Substitutions in a minibinder against an actinomycete transglutaminase superfamily protein

The target is a transglutaminase superfamily protein from Actinomycetes.

Target sequence: MNLFRVAVLVLRCRTRSTEELFGQAAATPVARRTPAQPAATSVRRARAVQRLLCGFHNPLRENAVVALALRATGHPADLVVGCEPVPISGGRRLFSWLEVAGRTEGTTLPAPAFYPELWRFPAS

Starting binder sequence: MSESQFVRFVKKELKEFLGVDLDEEEEELIENFSDEKRKKLKKFIKAAKKANGGDAKALIKVFIKFLAN

Structure prediction before any mutation:
Amino acid sequence: MNLFRVAVLVLRCRTRSTEELFGQAAATPVARRTPAQPAATSVRRARAVQRLLCGFHNPLRENAVVALALRATGHPADLVVGCEPVPISGGRRLFSWLEVAGRTEGTTLPAPAFYPELWRFPAS
Amino acid sequence: MSESQFVRFVKKELKEFLGVDLDEEEEELIENFSDEKRKKLKKFIKAAKKANGGDAKALIKVFIKFLAN
Repeated sequence: MNLFRVAVLVLRCRTRSTEELFGQAAATPVARRTPAQPAATSVRRARAVQRLLCGFHNPLRENAVVALALRATGHPADLVVGCEPVPISGGRRLFSWLEVAGRTEGTTLPAPAFYPELWRFPAS
Repeated sequence: MSESQFVRFVKKELKEFLGVDLDEEEEELIENFSDEKRKKLKKFIKAAKKANGGDAKALIKVFIKFLAN
């Protein structure tokens, strides 16, 4: 997916509720194609475009969009949701990340070691 | 647990702990869940109760629809 198509995807997702966005990510199949670039490259691109066009707001939502971009390029991205291990500021918050071919993407932290997994939306 | 007992359990748990109301379509999906899907949903509910927040509320409905497919 070229930068223009990533930008279109990002802008279309900008107006969706969290429920709609995750519903789309959970329902979107992996494109039947060989990825042209490594998963890590596609992740960096989708994150950079999102932060450029929309700013940074919610990592949970950001990684749902990354999952869509990965699947559109042929990467079998699982969208994983975890929870903070201890309450901060009135409750435990949700975080998300990607797992592609057993590798964690979409976070600079070792998310599986820090955030207990609650839900997973597998690539199918 | 019977199908109707399971649906009542889920409705009560989601309403009481997450403030989520199910519509008729969502109830019908849950009513038709296999034993495997029921176990997965119970596990998700237990986890969602720990999370406390609007995002857990949004994601539980997505998961119900995902399991139904």

All structures and effects on binding described here are computed predictions, not measurements.

The first variant carries K40R, in the binder's third helix, and the substitution is predicted to be neutral for binding. Neither lysine nor arginine holds a steady contact with the target, so keeping the positive charge changes little. Elsewhere, binder Asp55 loses its packing against target Leu94, and binder Phe66 against target Ala26. The starting design remains the reference, the best design so far.

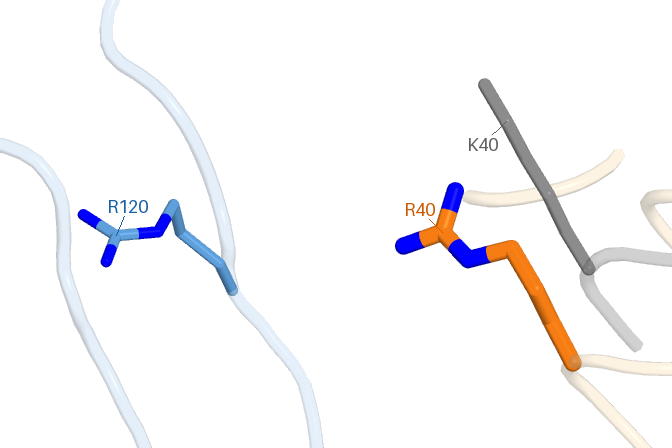
K40R is shown near target Arg120, with the old side chain in gray, the new one in orange and the target's residues in blue. Throughout, dashed lines are the polar contacts of just the one model drawn; the text follows the consensus of the predictions, so the two can differ.

In comparison to the reference, the binder carrying K50G and A58M shows a predicted gain in affinity. Lys50, in the loop between the binder's third and fourth helices, only grazes target Arg92. Gly50 makes a backbone-to-backbone hydrogen bond with that residue, and the backbones of binder Ala47 and Lys49 now bond to it too. Glycine's flexibility may let the loop settle there. In the fourth helix, Met58 keeps alanine's contact with target Glu19 but loses Thr18. The two effects cannot be separated, and both substitutions enter the reference.

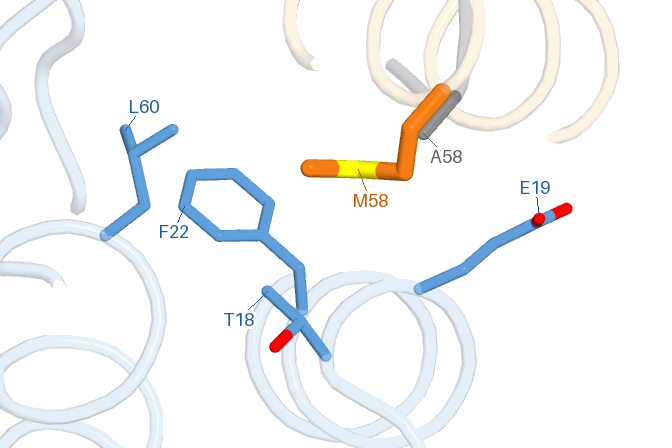
A58M is shown with target Thr18, Glu19, Phe22 and Leu60.

With M58L and V62S, predicted affinity decreases sharply, and no reliable bound structure emerges. In the reference, binder Met58 lies against target Glu19, and Val62 against target Phe22, Gly23 and Phe121. A small, polar serine is probably a poor partner for those aromatic rings, although the leucine may share the blame. Neither is kept.

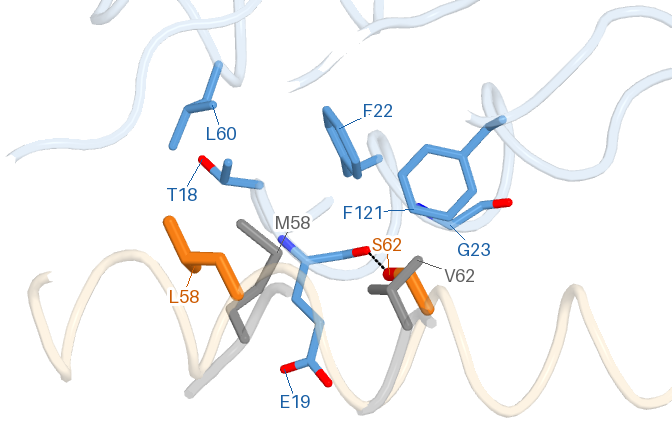
V62S and M58L are shown with target Thr18, Glu19, Phe22, Gly23, Leu60 and Phe121.

What M58A and K61E produce is weaker predicted binding, with the binder's placement uncertain. Met58 rests on target Glu19, which binder Lys61 just reaches. Alanine shortens the first side chain, while glutamate puts a negative charge near an acidic residue. Either could account for the loss, and the reference stands.

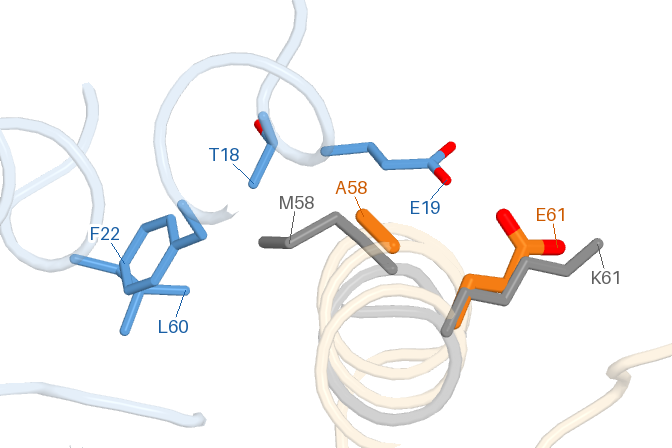
M58A and K61E are shown with target Thr18, Glu19, Phe22 and Leu60.

Together, A47P and F63M are predicted to be neutral for binding. Pro47, late in the third helix, preserves alanine's backbone hydrogen bond to target Arg92 and its packing on target Leu118. Met63, in the fourth helix, retains phenylalanine's contact with target Trp119 but not with Phe121. An aromatic ring thus seems dispensable at position 63. The pair is not carried forward.

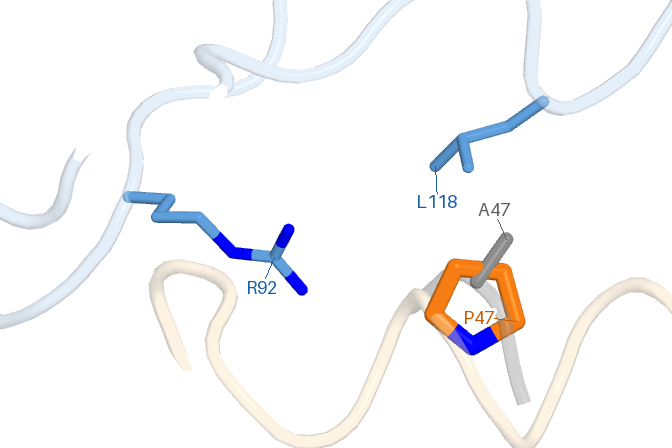
A47P is shown with target Arg92 and Leu118.

Compared with the reference, the binder carrying A47S, A48E and L67F shows a large predicted loss of affinity and cannot be placed reliably. Binder Ala47 and Ala48 sit by target Arg92 and Leu118, whereas Leu67 has no stable contact. Polar or charged groups may be unwelcome beside the target's leucine, but the bulkier Phe67 could also contribute. All three are dropped.

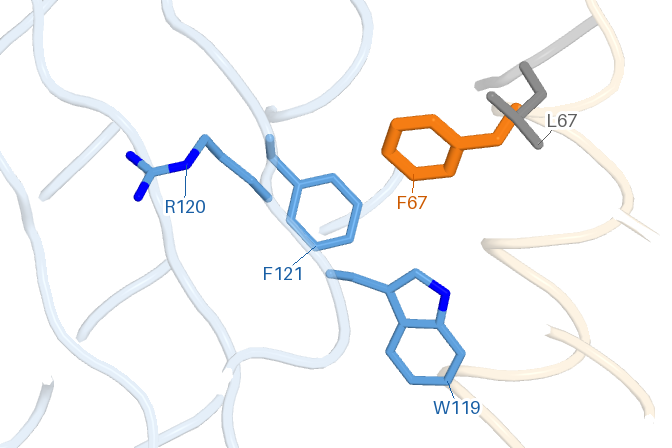
L67F is shown with target Trp119, Arg120 and Phe121.

When K40R is made in the current reference, predicted affinity is maintained. Here binder Lys40 lies against target Trp119, and arginine gives up that contact. The contact apparently contributes little, and lysine stays.

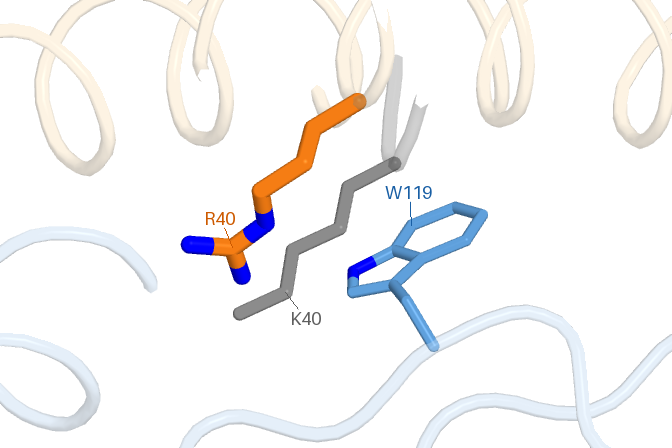
K40R is shown with target Trp119.

The combination of F44I, K61E and L67A produces weaker predicted binding and no dependable model of the complex. Phe44, in the binder's third helix, packs against target Trp119, and isoleucine may not match the reach of its ring. Glu61 again brings an acid toward target Glu19, while Ala67 trims a side chain with no steady contact. The cause is unresolved, and none is retained.

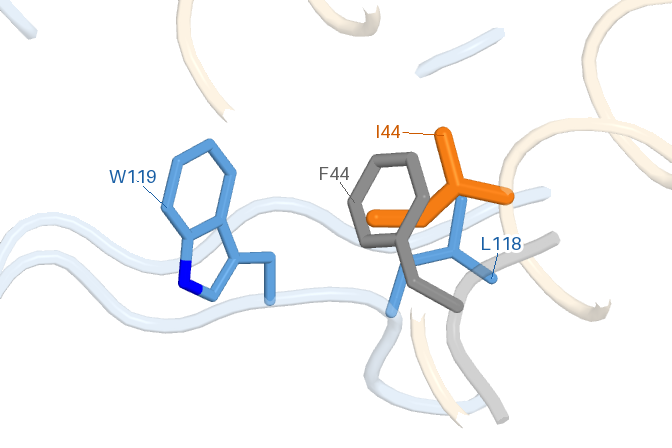
F44I is shown with target Leu118 and Trp119.

On its own, A48D is predicted to be unfavorable for binding, and the bound position becomes uncertain. Binder Ala48 lightly touches target Arg92 and Leu118. Although the arginine might seem to invite an acid, aspartate is probably costly to bury beside leucine, and it also suits a helix less well than alanine. This agrees with the earlier variant containing Glu48. Alanine remains.

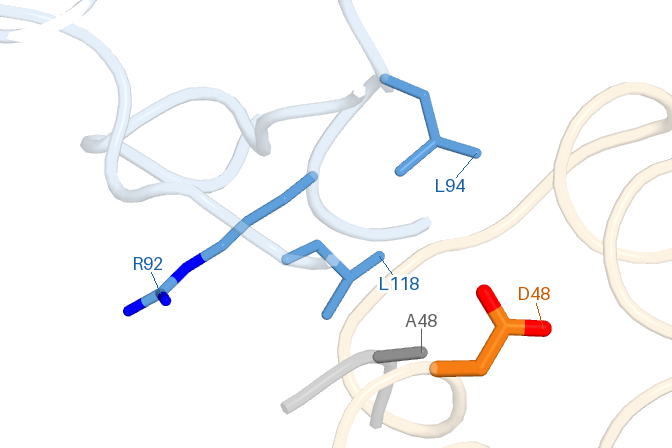
A48D is shown with target Arg92, Leu94 and Leu118.

Relative to the reference, the binder carrying F63V shows a large gain in predicted affinity. Valine touches the same target residues as phenylalanine, Trp119 and Phe121, so the differences lie elsewhere. Binder Asp55 gains a hydrogen bond to the backbone of target Leu94, Leu59 packs on that same leucine, and Met58 reaches target Thr18. Meanwhile, binder Ala51 loosens from target Leu94, and Asp55 from target Leu60. A compact side chain may let the fourth helix seat better, in a way that the longer methionine does not. This variant becomes the reference.

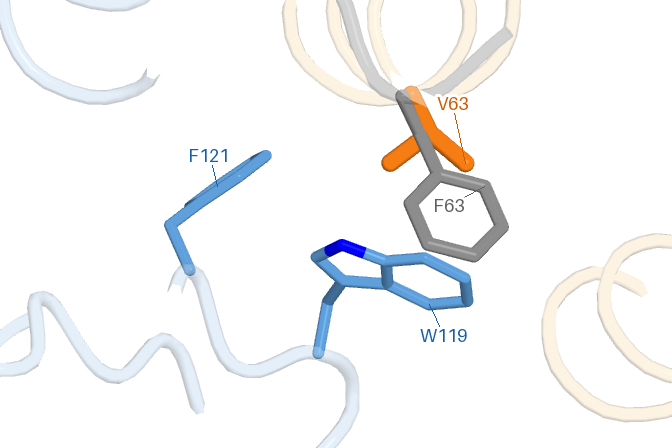
F63V is shown with target Trp119 and Phe121.

With K40R, A51V and I60L, predicted affinity increases. In the binder's loop, Ala51 merely brushes target Cys83, Leu94 and residues 90 to 92, whereas valine packs against Cys83 and Leu94. Arg40 rests on target Trp119, which lysine only grazed, and binder position 60 has no steady contact before or after. Since K40R alone was neutral earlier, better hydrophobic filling by valine is the likeliest explanation, though it is not isolated. All three are carried forward.

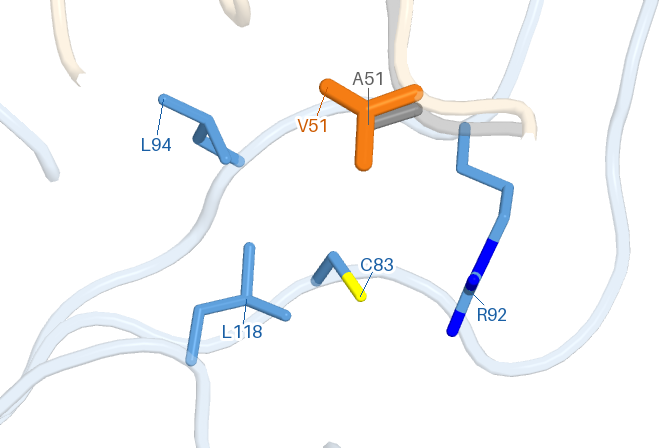
A51V is shown with target Cys83, Arg92, Leu94 and Leu118.

What K49Y, V51F and D55F produce is much weaker predicted binding, with no credible bound arrangement. In the reference, the backbone of binder Lys49 bonds to target Arg92, and Val51 fits against target Cys83 and Leu94. Binder Asp55 forms a salt bridge with target Arg93 and a hydrogen bond to the Leu94 backbone, neither of which a phenylalanine side chain can make. The added rings may also crowd the loop. The variant is set aside.

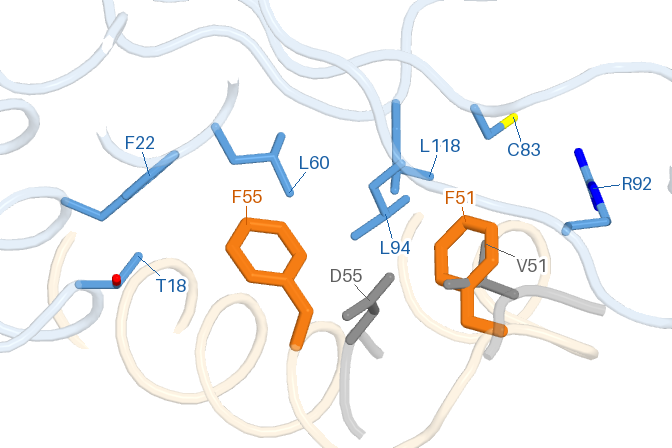
V51F and D55F are shown with target Thr18, Phe22, Leu60, Cys83, Arg92, Leu94 and Leu118.

The pair D55Y and K61Y is predicted to be strongly unfavorable for binding. Tyr55 packs against target Leu60 and Leu94 but loses aspartate's salt bridge and hydrogen bond. Tyr61 contacts target Glu19, as lysine does. Binder Ala48 also parts from target Leu118, and binder Asn52 from target Arg93. Extra nonpolar surface at position 55 seems not to replace the polar anchor, although Tyr61 may contribute to the loss. The reference is unchanged.

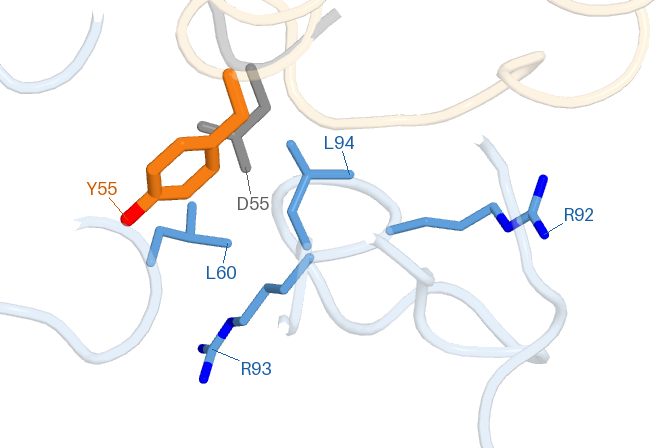
D55Y is shown with target Leu60, Arg92, Arg93 and Leu94.

Against the reference, the binder carrying V51W and M58R shows a large predicted loss of affinity and has no well-defined placement. Tryptophan probably overfills the space valine occupies by target Cys83 and Leu94. Arginine could in principle pair with target Glu19, but it puts a charge where methionine also covers target Thr18 and Phe22. Neither is adopted.

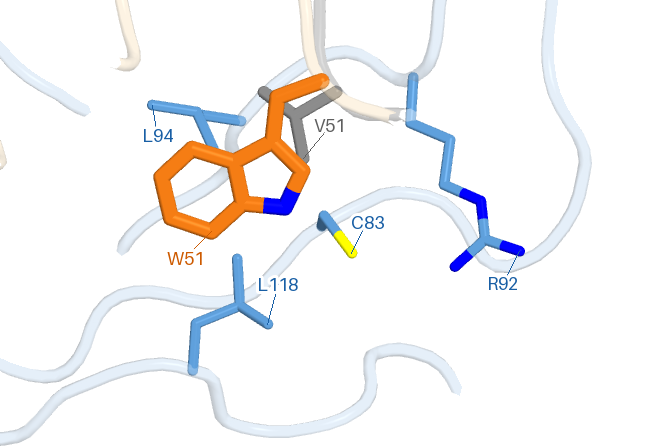
V51W is shown with target Cys83, Arg92, Leu94 and Leu118.

For the V51M and L67V variant, predicted affinity decreases greatly. Met51 keeps valine's contacts and extends to target Leu118, from which binder Ala48 withdraws. Binder Leu67 now packs on target Trp119 in the reference, and the shorter valine scarcely reaches it. Binder Phe66 exchanges target Trp119 and Pro122 for Gly23, while Leu59 picks up Trp119. The fourth helix appears to shift, perhaps through excess length at 51, too little at 67, or both. The reference stands.

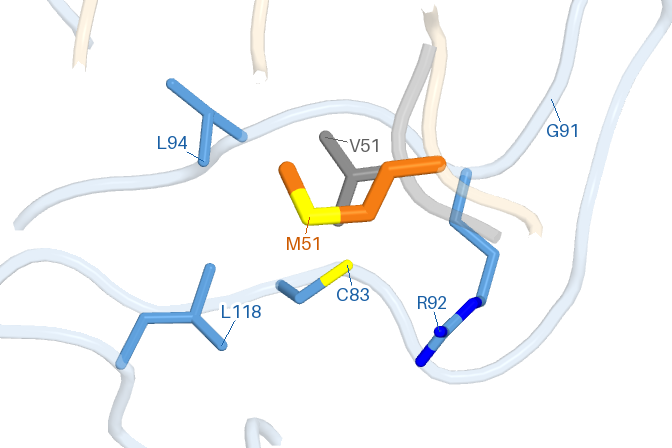
V51M is shown with target Cys83, Gly91, Arg92, Leu94 and Leu118.

Q5E and R40Q leave predicted binding essentially unaltered. Position 5, in the binder's first helix, has no steady contact in either form. Gln40 lies on target Trp119 as arginine does, suggesting that a positive charge is unnecessary there. Binder Ala48 loses target Leu118, and Met58 and Leu59 lose target Phe22, without evident cost. The pair is not kept.

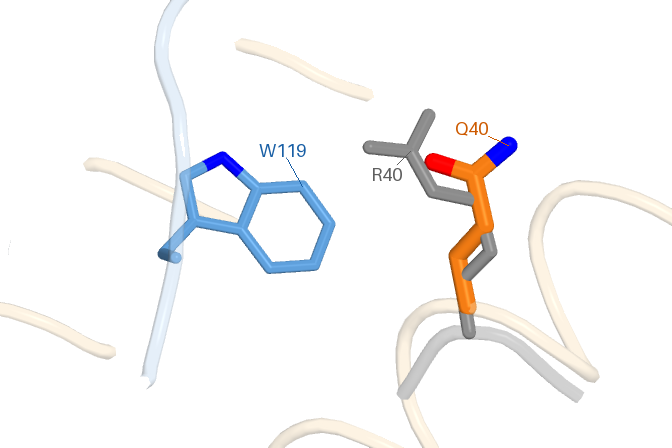
R40Q is shown with target Trp119.

Together, F17L and D55Q are predicted to be favorable for binding. Position 17, in the first helix, makes no steady target contact before or after. Gln55 gives up the salt bridge with target Arg93 but keeps both the packing on target Leu94 and the hydrogen bond to its backbone. Binder Asn52 also loses its packing on Arg93, and Met58 and Leu59 theirs on target Phe22. The contacts do not explain the gain, but set beside the tyrosine variant they suggest that the hydrogen bond matters more than the charge. Both substitutions are kept.

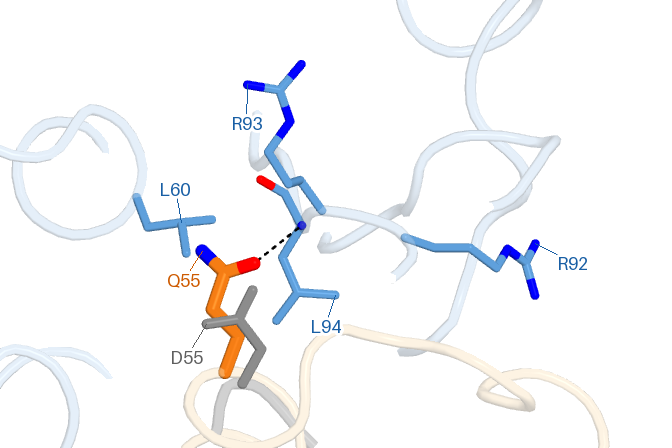
D55Q is shown with target Leu60, Arg92, Arg93 and Leu94.

This variant is the best overall, with a confidently modelled interface and much better predicted binding than the starting design. It carries F17L, K40R, K50G, A51V, D55Q, A58M, I60L and F63V.

Final binder sequence: MSESQFVRFVKKELKELLGVDLDEEEEELIENFSDEKRKRLKKFIKAAKGVNGGQAKMLLKVVIKFLAN

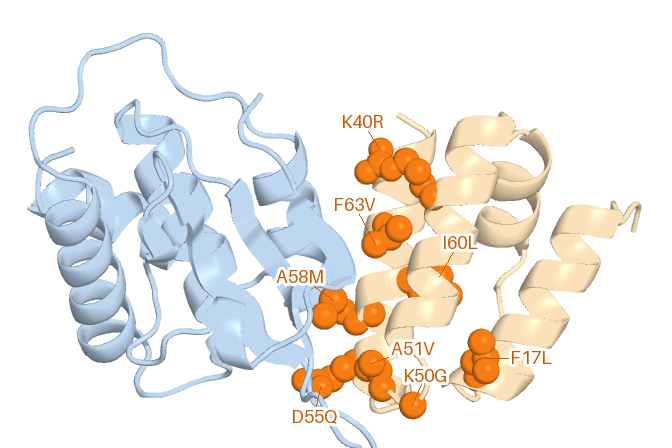
The final complex is shown with the target in pale blue, the binder in pale orange and the side chains that differ from the start as orange spheres.

For this target, the predictions favor nonpolar packing around its Leu118, Trp119 and Phe121, supplied by binder Phe44, Ala48, Leu59, Val62, Val63, Phe66 and Leu67. Compact valine at 63 and alanine rather than an acid at 48 have the most direct support, since each was tested by a single substitution. Binder Met58 and Lys61 lie along the target helix bearing Glu19, while position 40 tolerates lysine, arginine or glutamine.

The predictions also favor a binder loop, with glycine at 50, whose backbone can hydrogen-bond to target Arg92. Beside it, they point to a small hydrophobic residue such as valine at 51, against target Cys83 and Leu94, and a polar side chain such as glutamine at 55 that can bond to the Leu94 backbone. Bulky residues at 51, aromatic rings at 55, glutamate at 61 and serine at 62 appear best avoided, although each was tested only alongside other substitutions.